Engineer: The target is a bacterial OB-fold domain-containing protein, or one domain of it: MPAEDSAEKPLIQLREILSQTAEKGDATISGVVIKRISPGNYLIHDGTGTLEVDIPHHKLPPGGLLPHTPIRLQGVIQHDGNESLEIDVDTIHWSF

The starting minibinder is: MSEREVERVLRRLRRIVRRYGSSAEGYGRVARLWQYMIENGASEAAVRRFLRLYRELIAEAEA

Backbone model:
Amino acid sequence: MPAEDSAEKPLIQLREILSQTAEKGDATISGVVIKRISPGNYLIHDGTGTLEVDIPHHKLPPGGLLPHTPIRLQGVIQHDGNESLEIDVDTIHWSF
Amino acid sequence: MSEREVERVLRRLRRIVRRYGSSAEGYGRVARLWQYMIENGASEAAVRRFLRLYRELIAEAEA
């Protein structure tokens, strides 16, 4: 692995978000889509946990993301109005 | 990424799915392997081969 994984954003494990120990700020998540919960809302697993994420509709392929699609999400870890951590997704990269 | 390296990645993917299937460990290992592929300059064709193989193996494991 290059010393600068994701160039400018550190790789964060979902367990860190779920346990409220992740630092707020820029983050990268690398995982696999498990399923679509609703339009634009997906359940992602990275080996350490699962997290529901919202992905802006214009960043999704037609028909959305299929289960078992590897993806890379980049965004900002922040509190969601209930003191829980969430990721505000800016960028998504998926397989062709 | 050379064809030899792609073939090594695909062999590793087969081992991962055979051993872990759709488990938590499987998802993590697949995500890291895919990320490795992308970061090491795999061509679009190689990435498509990876995805096709992954979905095929998962379908076989769940049959």

Where do they meet?

Analyst: Binder helices 2 and 3 lie against target strands and loops around V32, H45, H68, P70 and the tail ending at F96. All structures here are predicted, and every binding verdict is computed from them rather than measured. Each step mutates the parent, the best design so far.

Engineer: Is E39→H with R55→F something I'd regret ordering?

Analyst: Probably; predicted binding gets far worse. In the parent, E39 forms a salt bridge with target R72, while R55 rests on target L66 and hydrogen-bonds to T69. The variant has no reliable pose. Losing those polar links may explain that, but neither mutation can be blamed alone.

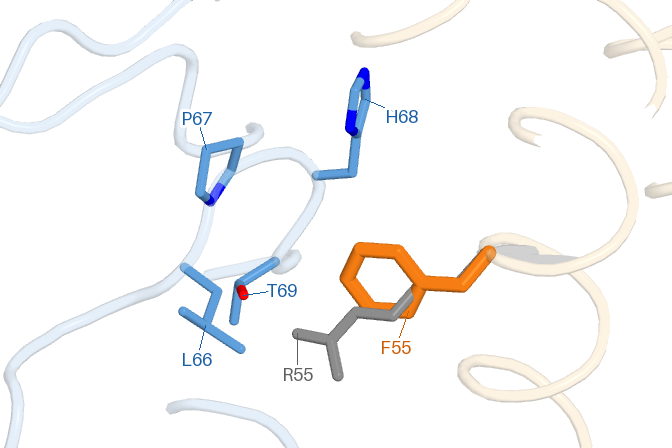
R55→F overlaid on the parent's pose, with the old side chain gray, the new one orange, and target L66, H68 and T69 blue. Here and below, any dashes link polar atoms that lie close in one sampled model; the text counts only contacts that most of the models share.

Engineer: Does I38→E leave the target bound more firmly than the parent does?

Analyst: No, less firmly, by prediction. Binder I38 leans on target H93, and with glutamate the binder's placement is uncertain. A charge may be a poor substitute for that nonpolar contact.

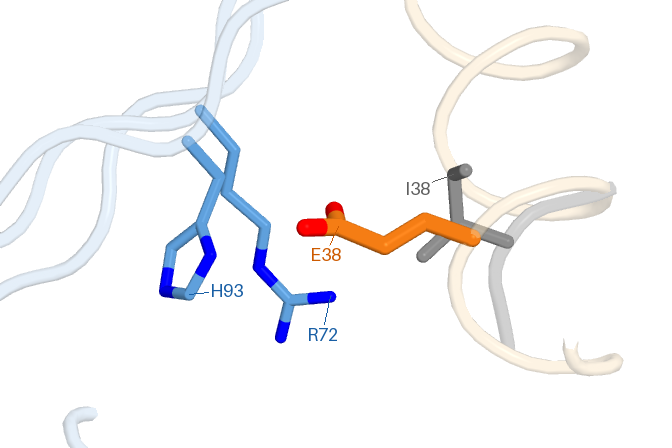
I38→E beside target R72 and H93.

Engineer: Judge Y27→Q: does binding drop?

Analyst: Yes, predicted binding drops sharply. The binder's tyrosine covers target V32, I34 and H45, and no dependable complex emerges with glutamine. This largely hydrophobic patch probably needs the broad ring.

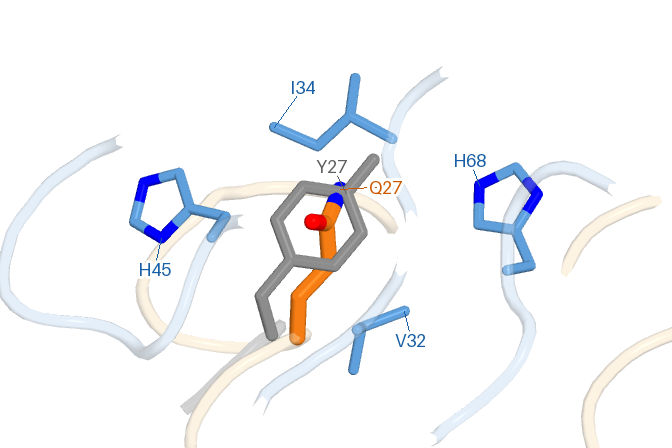
Y27→Q overlaid on the parent's pose, near target V32, I34 and H45.

Engineer: Were the binder to carry Q35→K, how would it fare?

Analyst: Worse than the parent, as modelled. Binder Q35 only grazes target S30 and R72. Lysine might be repelled by that arginine, but its pose is too uncertain for contacts to explain the result.

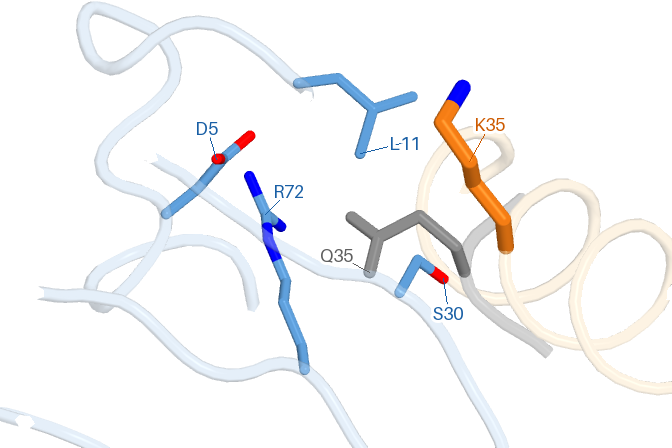
Q35→K with target D5, L11, S30 and R72.

Engineer: What verdict would you give Y54→F?

Analyst: Unfavourable; computed binding goes down. Binder Y54 sits against target H68, and the variant cannot be placed reliably. Phenylalanine lacks only the hydroxyl, suggesting that this polar group matters.

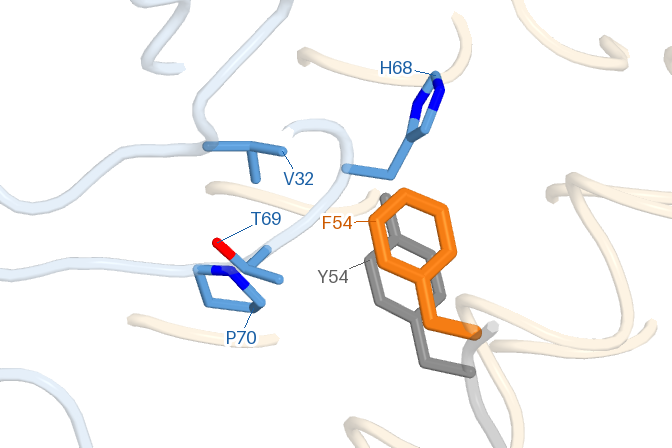
Y54→F near target V32, H68 and P70.

Engineer: Would I regret ordering W34→L?

Analyst: Probably; expected binding is much worse. Binder W34 spans target P70, I71, H93 and W94, whereas leucine yields no trustworthy pose. It is presumably too small to replace the indole ring.

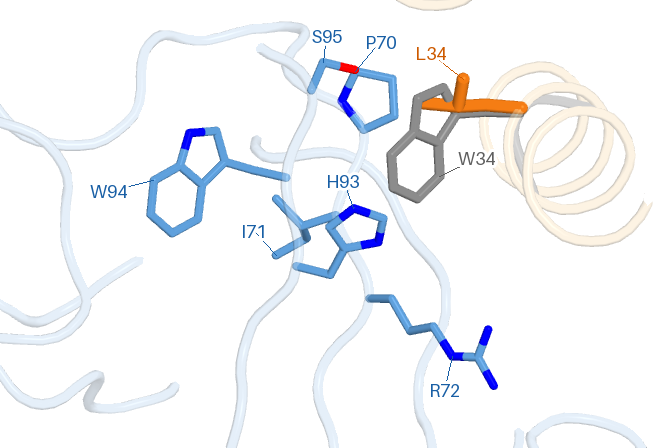
W34→L overlaid on the parent's pose, with target P70, I71, H93 and W94.

Engineer: I'm curious whether L51→S holds the target more firmly.

Analyst: Yes, far more firmly in the prediction, and it becomes the parent. Leucine rests against target S95, while serine hydrogen-bonds to that residue's backbone. Binder Y54 also gains target V32, and binder R55 gains target H68, though binder E44 leaves target F96. A small polar side chain may let helix 3 seat better.

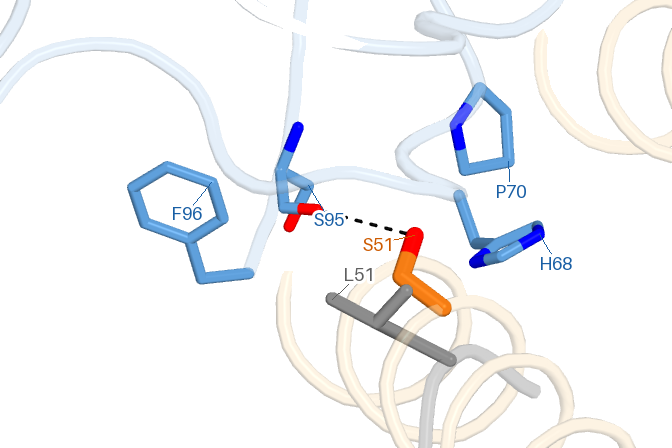
L51→S beside target P70, S95 and F96.

Engineer: Judge I38→S with S51→L: does binding drop?

Analyst: Yes, modelled binding drops steeply. Binder I38 has no stable contact in this parent, and serine there adds a hydrogen bond to target R72. The restored leucine meets target P70 but gives up the bond to S95, and binder F50 and Y54 lose target P70 and V32, respectively. The previous step makes leucine the likelier cause, though I38→S is never tested alone.

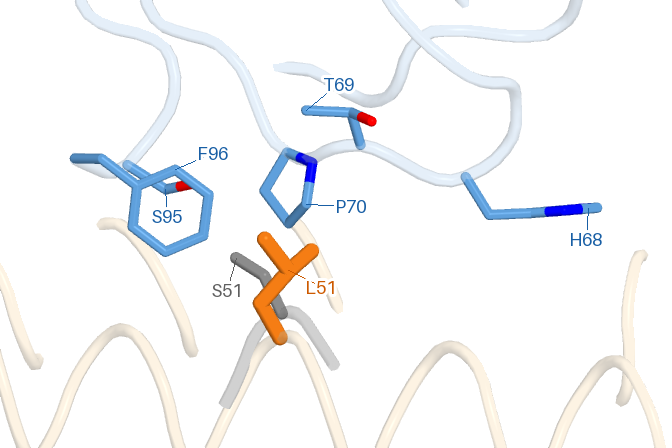
S51→L near target P70, S95 and F96.

Engineer: How would R52→A fare against the parent?

Analyst: It is predicted to do worse. Binder R52 only brushes target F96, and alanine makes no lasting contact. So faint a contact hardly explains the decline.

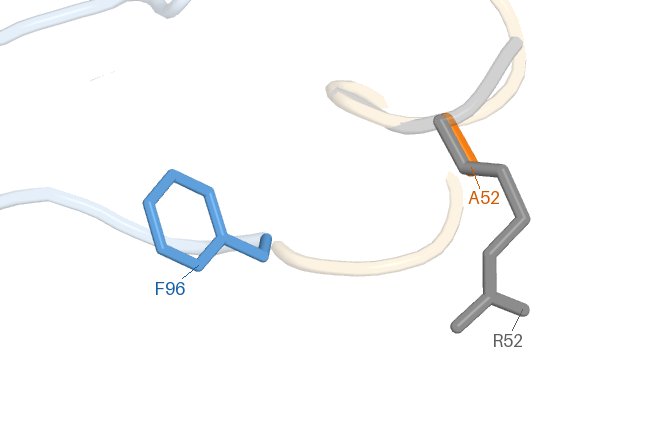
R52→A with target F96.

Engineer: What is your verdict on R55→S?

Analyst: Strongly unfavourable; predicted binding falls a long way. Binder R55 lies along target L66, H68 and F96 and hydrogen-bonds to T69. Serine keeps none of this, probably for lack of reach, and a new hydrogen bond from binder Q35 to target S30 does not compensate.

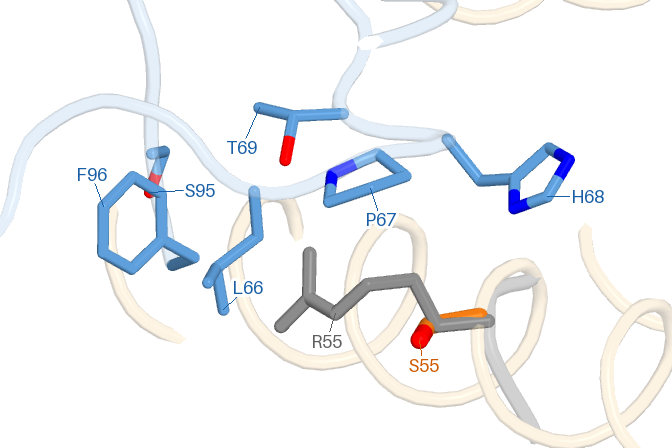
R55→S beside target L66, H68, T69 and F96.

Engineer: On this parent, is Y54→F an order I'd regret?

Analyst: Probably; computed binding gets far worse. Binder Y54 now touches target V32, H68 and P70, and phenylalanine again leaves the pose unresolved. The hydroxyl appears to matter in both backgrounds.

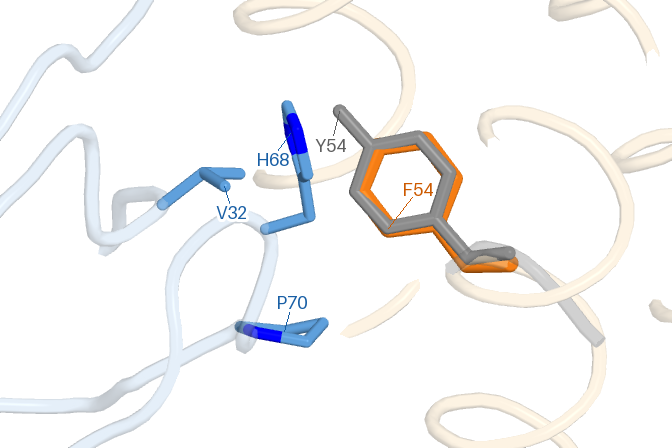
Y54→F with target V32, H68 and P70.

Engineer: Does R55→V give a firmer hold than the parent?

Analyst: No, a weaker one is predicted. Valine keeps arginine's contacts with target H68 and F96 but loses L66 and the hydrogen bond to T69. That remaining packing may be why it costs less than serine.

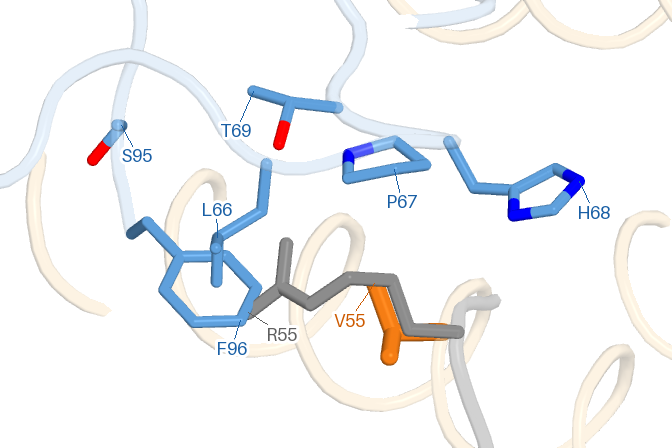
R55→V near target L66, H68, T69 and F96.

Engineer: Judge A31→M: does binding fall?

Analyst: Yes, expected binding falls. Binder A31 sits on target G31 and hydrogen-bonds through its backbone to S30. Methionine touches target S30, G31, V32 and P70, but that bond disappears, and binder Y27, V30 and W34 lose target H68, V32 and W94, respectively. Its bulk seems to displace its neighbours.

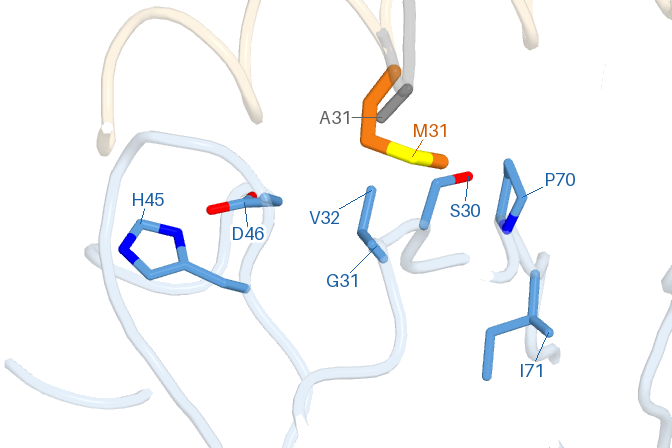
A31→M among target S30, G31, V32 and P70.

Engineer: Were the binder to carry A24→D, how would it compare?

Analyst: Worse than the parent, by prediction. Alanine skims target H45 and G47, while aspartate presses against H45 and hydrogen-bonds to it. The added contact doesn't explain the loss; perhaps stripping water from the carboxylate costs more than the bond returns.

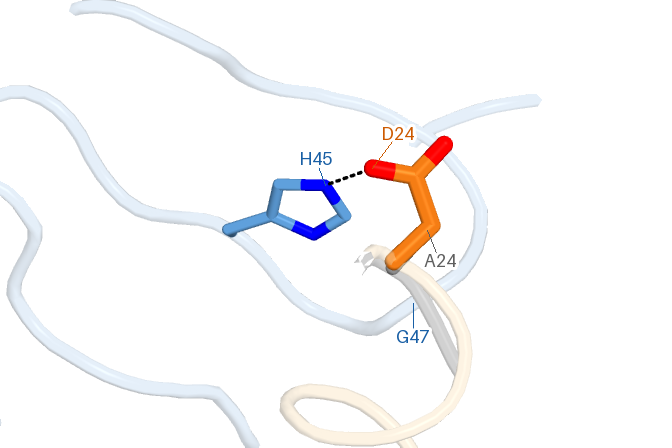
A24→D beside target H45 and G47.

Engineer: What verdict does Q35→H get?

Analyst: Unfavourable; modelled binding goes down. Glutamine hardly reaches target S30 and R72, whereas histidine meets L11 and hydrogen-bonds to S30. Binder A31 moves from target S30 and G31 to D46, binder R32 bonds to the backbone of target G47, and binder V30 leaves target V32. The gains apparently fail to cover the losses.

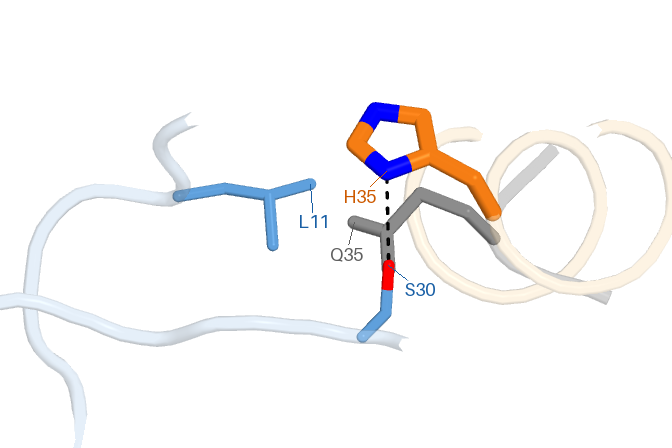
Q35→H with target L11 and S30, the parent overlaid on the new pose.

Engineer: Is Q35→R something I'd regret ordering?

Analyst: No, it improves predicted binding and becomes the parent. In place of glutamine's glancing contacts, arginine lies against target L11 and hydrogen-bonds to the backbone of I12. The surrounding contacts shift just as with histidine, so that backbone bond plausibly makes the difference. Charge alone seems insufficient, since lysine does worse, albeit on an earlier parent.

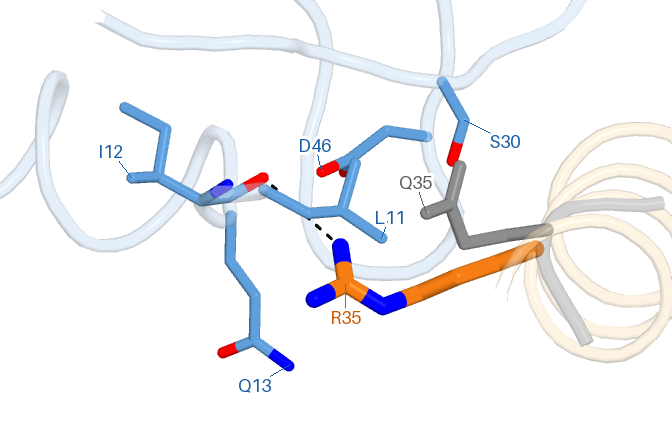
Q35→R with target L11, I12 and S30, the parent overlaid on the new pose.

Engineer: Do I16→T and V47→Y together leave the target bound more firmly?

Analyst: Yes, more firmly as computed, and both are kept. Binder position 16, in helix 1, has no persistent target contact before or after. At binder position 47, valine scarcely meets target S95, while tyrosine settles against F96. Binder I38 also gains target S30. The aromatic contact is the likelier contributor, but no variant separates the mutations.

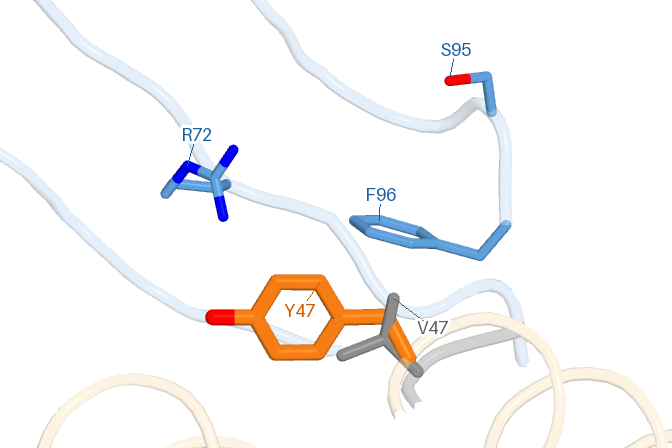
V47→Y near target R72, S95 and F96.

Engineer: Which design is best overall?

Analyst: The one carrying I16→T, Q35→R, V47→Y and L51→S, which has a confidently modelled interface and is predicted to bind far better than the start: MSEREVERVLRRLRRTVRRYGSSAEGYGRVARLWRYMIENGASEAAYRRFSRLYRELIAEAEA

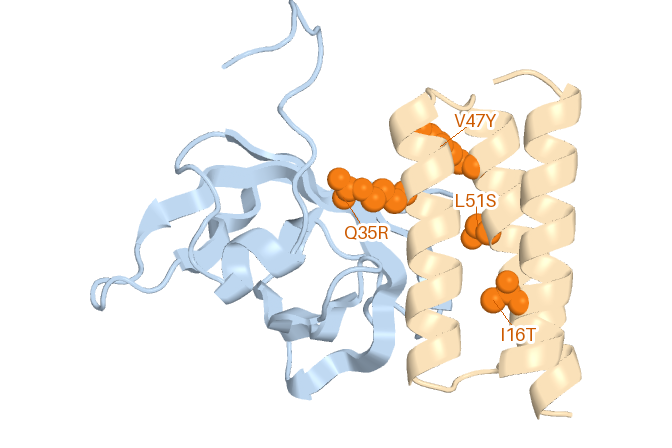
The final complex, target pale blue and binder pale orange, with side chains that differ from the start as orange spheres.

Engineer: So what does this target want from a binder?

Analyst: The predictions favour an aromatic core with well-placed hydrogen bonds. In the final model, binder Y27 covers target V32, I34 and H45, and binder Y27 and Y54 both hydrogen-bond to target H68. Binder W34 lies against target P70 and F96 and bonds to the backbone of G31 and I71.

Around that core, they favour a small polar serine at binder position 51, which ends up against target P70 and F96, and arginine at binder position 35, reaching the backbone of target I12. Arginine is also preferred at binder positions 52 and 55, although neither shows a steady contact in the final model. Binder Y47 may help by meeting target F96.

On the binder, they disfavour shrinking Y27 or W34, removing the Y54 hydroxyl, adding bulk at 31 or 51, and placing acidic side chains at 24 or 38. An extra contact is no guarantee of better predicted binding, especially when neighbouring residues lose theirs.